A tryptophan, with a second right beside it, sits in a helix at one end of this site on the T/G mismatch-specific endonuclease from Streptomycetaceae. The binder is a helical minibinder of 76 residues. All structures and effects on binding described here are computed, and none has been tested by experiment.

Target sequence: MGDRANRPDVPPPRDAAARRVMIAQRSVNTRPELALRCALHSLGFRYRVNLPLPGLRRRRADLTFTRWSTAVFVQGCFWHACPQHLHAPKHNAEWWWNKLQHNVRRDEDTDAYLVRLGWLPLRVWEHEAVETAVTKVVEGLAHQGHPRAQEVQERNRRPLSPQPAGRAGSA

Starting binder: MSELKKKFIEFAERAEEEFPDSENEFPLISLAFLIFRLSRDPDYTPEQIDKVVYSFLVNHNIPEEDLERVLKIVAR

The binder's first two helices cover the target's W96, W97 and L100, while its third lies along target residues that include V115, L120 and K136. This starting binder is the working design until a better one replaces it.

The first design makes K5Y in helix 1, where the lysine forms a salt bridge with target E94 and rests against W97. The result is a poorer predicted binder. Tyrosine keeps the W97 contact but has no positive charge to offer E94, which probably accounts for the drop.

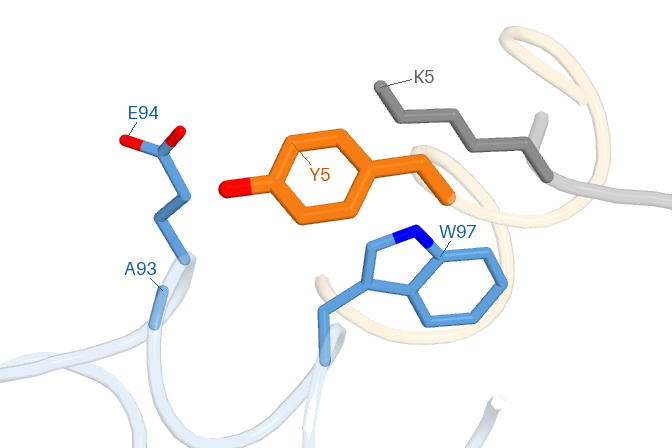
K5Y beside target A93, E94 and W97, with the old side chain gray, the new one orange and target residues blue. Each close-up shows one of several predicted models, with close polar atoms joined by dashes; the discussion ignores those that don't recur across predictions.

S30Y replaces a helix 2 serine that hydrogen-bonds to target E108. The predicted effect is strongly negative, and the binder can no longer be placed reliably on the target. A bulky ring may not fit where the small serine sat.

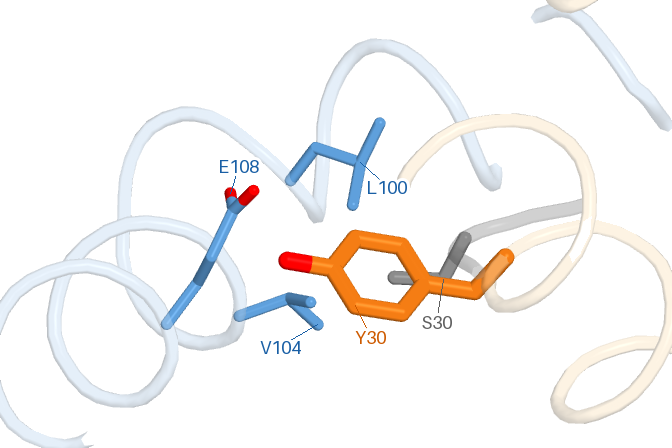
S30Y with target L100, V104 and E108.

K5W returns to the lysine that pairs with target E94 and touches W97. This design is inferior by the score. Tryptophan lies against target A93, E94 and W97, and binder L4 and D43 gain contacts, but binder I9 leaves target A93 and binder E16 leaves target H91. Both aromatic replacements give up the salt bridge, suggesting that charge matters more here than added surface.

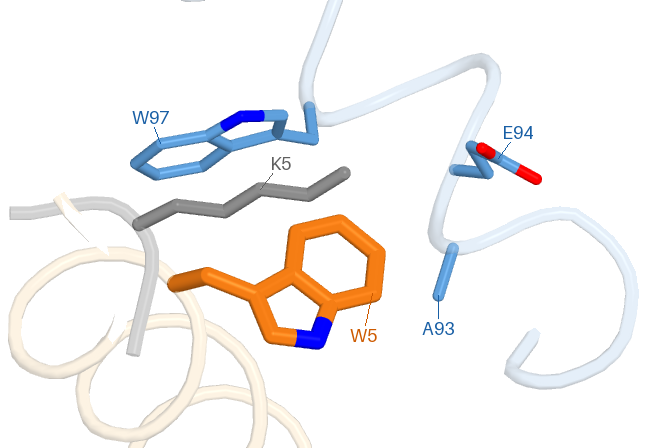
K5W with target A93, E94 and W97.

One turn along helix 1, I9F changes an isoleucine that touches target A93. The design is expected to be a stronger binder, and F9 is carried forward. Its ring reaches both A93 and E94 of the target. That broader packing seems to outweigh the contacts lost elsewhere, with target P83, L86 and E108.

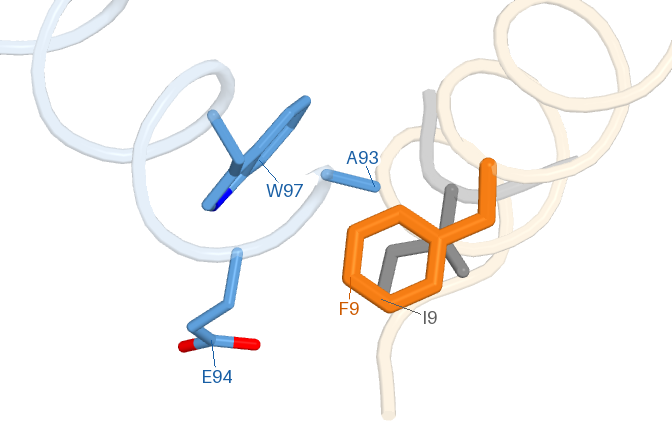
I9F with target A93, E94 and W97.

D43R reverses the charge of a loop aspartate that, in the working design, lies against target R116. The predicted effect is positive, so R43 stays. The arginine also leans on R116, despite their like charges, and binder F56 regains target E108. These contacts do not clearly explain the gain.

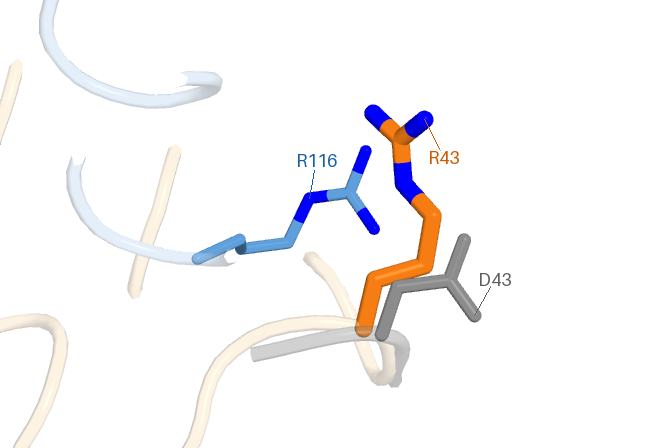
D43R next to target R116.

L4N puts a polar amide in place of a helix 1 leucine that only grazes target W97. Predicted binding is essentially unchanged, and the working design keeps its leucine. Asparagine grazes W97 just as lightly, so neither residue appears to contribute much.

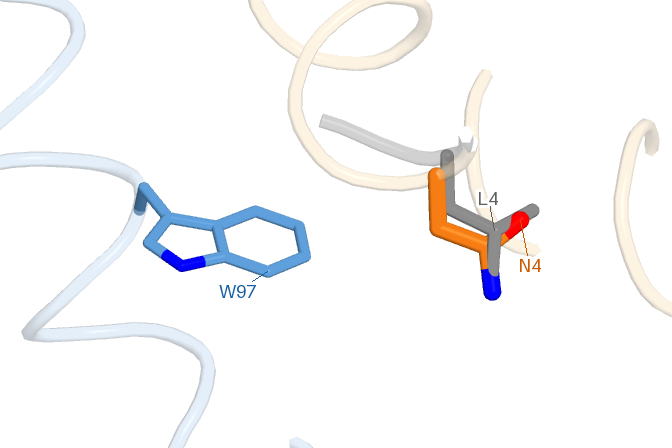
L4N next to target W97.

F9W enlarges the ring that covers target A93 and E94. This is a much poorer predicted binder. Tryptophan touches target P89 and A93 but misses E94. Elsewhere, binder F26 loses target L100 and binder K51 loses target L120, although binder N59 gains a backbone hydrogen bond to target W125. The larger ring may shift the whole binder, making phenylalanine the best fit of the three residues seen here.

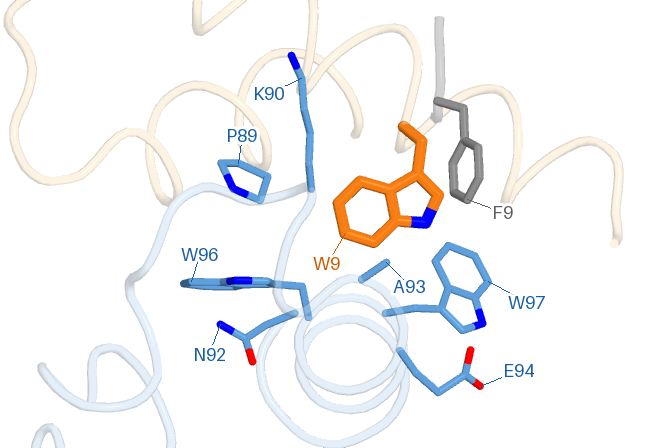
F9W among target residues including P89, A93, E94 and W97.

In helix 2, F26L alters a phenylalanine nestled against target W96, L100 and V104. A weaker binder is expected. Leucine keeps W96 and finds target L86, but loses L100 and V104, while binder L38 comes away from target A112. The smaller side chain probably cannot span this hydrophobic patch.

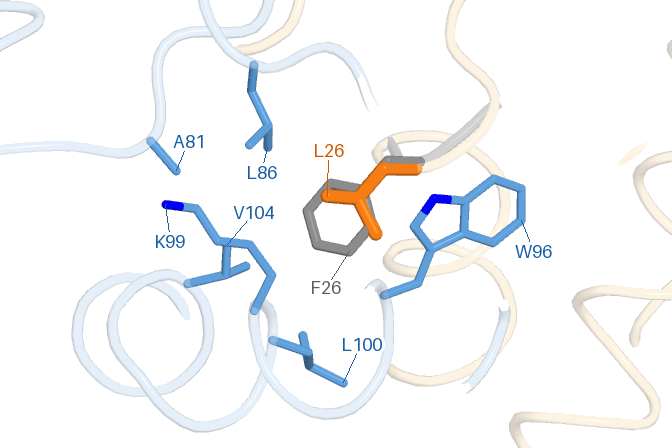
F26L among target residues including L86, W96, L100 and V104.

F26W gives the same phenylalanine's neighbors, target W96, L100 and V104, a larger ring. By the score, it is inferior to the working design. Tryptophan retains only W96, and binder F56 loses target E108. With both a smaller and a larger residue missing L100 and V104, shape seems to count for more than hydrophobicity alone.

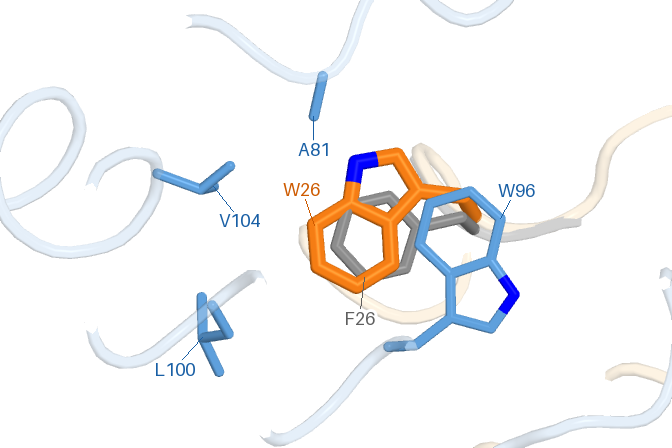
F26W with target A81, W96, L100 and V104.

V58L lengthens a helix 3 valine that touches target K136. This design is superior by the score and becomes the working design. Leucine reaches target E139 as well as K136; binder A12 and I29 also settle against target W96, while binder F56 slips from target E108. The extra reach plausibly helps, since even charged side chains have carbon stems that a leucine can cover.

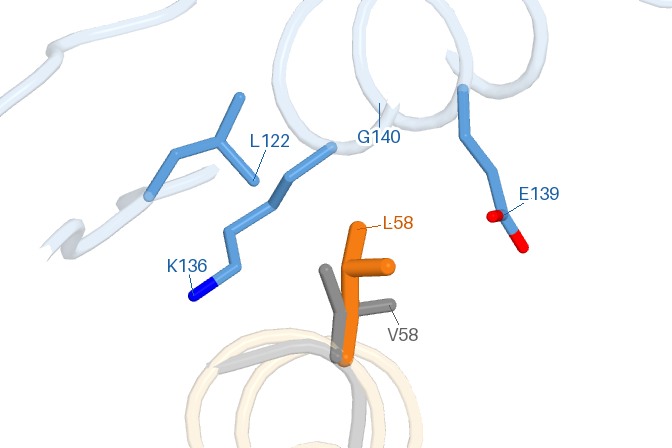
V58L with target L122, K136, E139 and G140.

F56E/L58P changes two helix 3 residues: a phenylalanine that now just brushes target E108, and the leucine against target K136 and E139. The predicted effect is sharply negative, with no dependable model of the complex. Proline could disrupt the helix, and glutamate could repel E108, but their effects cannot be separated.

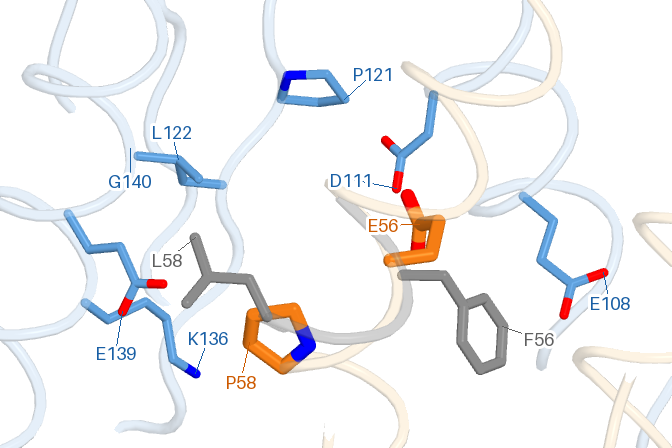
F56E/L58P laid onto the earlier design's pose, near target residues including E108, K136 and E139.

L4E/F33H replaces the leucine that skims target W97 and a helix 2 phenylalanine packed against target W97 and L100. The pair yields a better predicted binder, and both mutations are kept. Binder E4 forms a salt bridge with target R105, whereas H33 makes only glancing contact with W97 and L100, and binder S30 loses its hydrogen bond to target E108. The new charge pair is a possible explanation, but neither mutation is tested alone, so the gain belongs to them jointly.

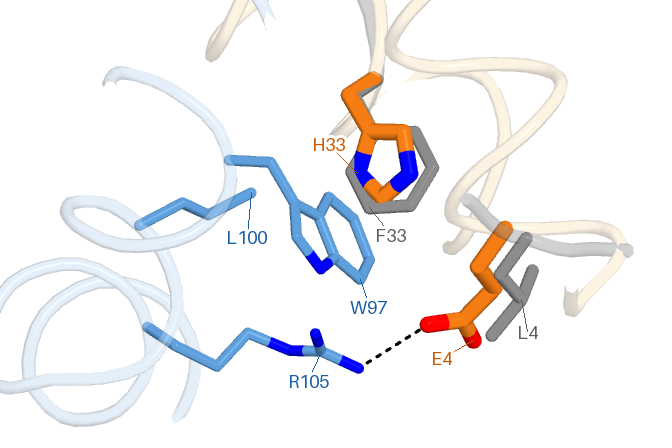
L4E/F33H with target W97, L100 and R105.

E4R reverses the charge of the glutamate paired with target R105. The design is expected to be a weaker binder. Arginine puts a positive charge near R105, and the return of the hydrogen bond from binder S30 to target E108 does not make up the difference. This suggests that complementary charge matters at position 4, though it leaves the value of H33 open.

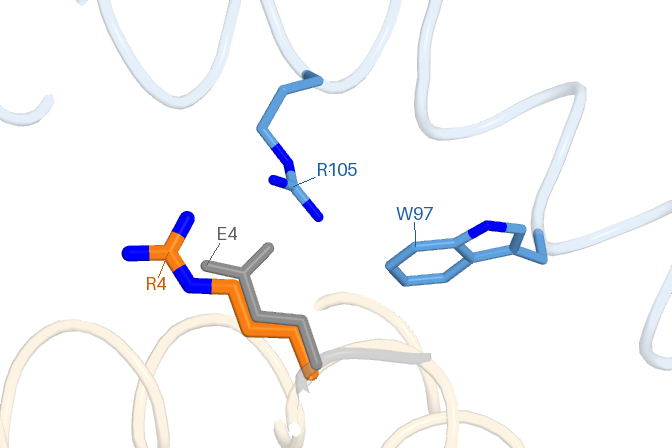
E4R with target W97 and R105.

E25D shortens, by one carbon, a helix 2 glutamate that now rests on target W96. The design is far inferior by the score. Aspartate holds no stable contact with the target, binder E4 loses its salt bridge, and binder F26 leaves target K99 and L100. New contacts appear at target A88, W96 and L100, through binder F26, H33 and F36 respectively. Glutamate's length may help keep the binder seated, so even a conservative mutation could rearrange the interface.

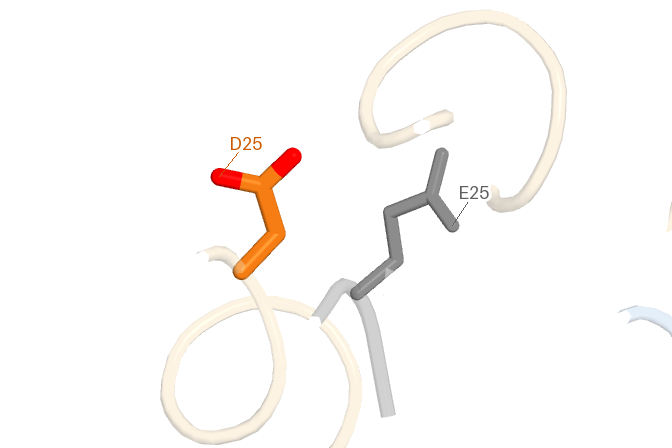
E25D with the old binder laid onto the new pose and no target residue close enough to draw.

F26R/K51W changes the phenylalanine lying against target W96, K99, L100 and V104, along with a helix 3 lysine. That lysine touches target V115 and L120 and hydrogen-bonds to Q144 and the backbone of G118. A much weaker binder is expected, and its position on the target is uncertain. Arginine would bring charge into a largely hydrophobic patch, while tryptophan would be unlikely to reproduce the lysine's hydrogen bonds. Either or both could be responsible.

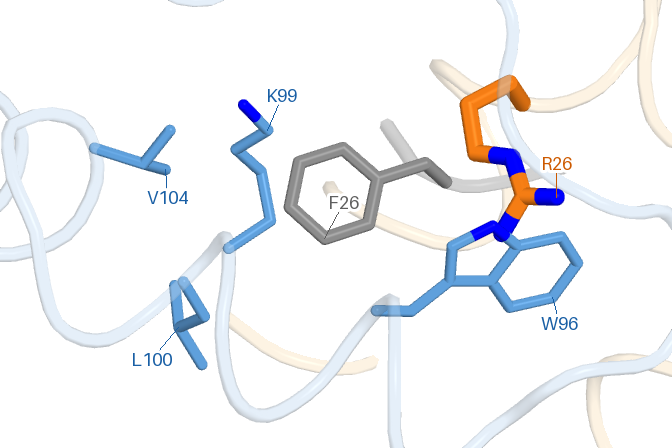
F26R laid onto the earlier design's pose, with target W96, K99, L100 and V104.

The best design overall carries L4E/I9F/F33H/D43R/V58L. It is a far better predicted binder than the starting design, and its interface is modeled with confidence.

Its sequence is: MSEEKKKFFEFAERAEEEFPDSENEFPLISLAHLIFRLSRDPRYTPEQIDKVVYSFLLNHNIPEEDLERVLKIVAR

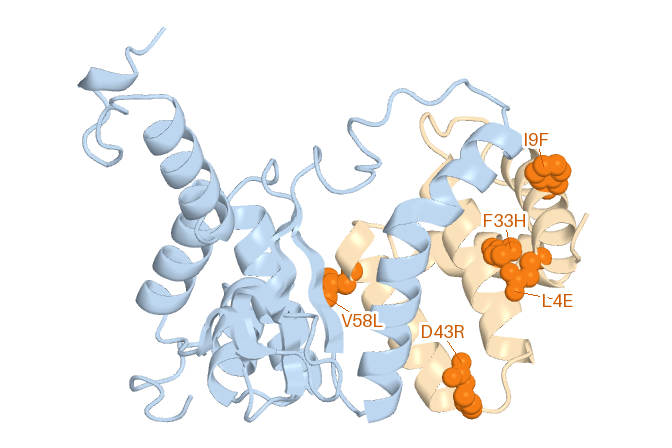
The whole final complex, with the target pale blue, the binder pale orange and side chains that differ from the start as orange spheres.

For this target, the predictions favor closely fitted packing along the helix that bears W96 and W97. On the binder, that means phenylalanine at position 9 against target A93 and E94, phenylalanine at 26 across target W96, L100 and V104, and glutamate at 25 against W96. Nearby, they favor complementary charges, with binder K5 facing target E94 and binder E4 facing target R105. At the other end of the site, leucine is preferred to valine at binder position 58, and arginine to aspartate at 43, for less evident reasons.

The modeled interface also rests on binder residues that are never mutated alone. F8 covers the target's tryptophans, R37 pairs with target E108 and D109, and K51, S55 and N59 hydrogen-bond to the target's backbone. The predictions argue against aromatic rings at binder position 5, tryptophan at 9 or 26, leucine at 26, tyrosine at 30, aspartate at 25 and arginine at 4. With less certainty, because the mutations come in pairs, they also argue against charge at 26 or 56, tryptophan at 51 and proline at 58.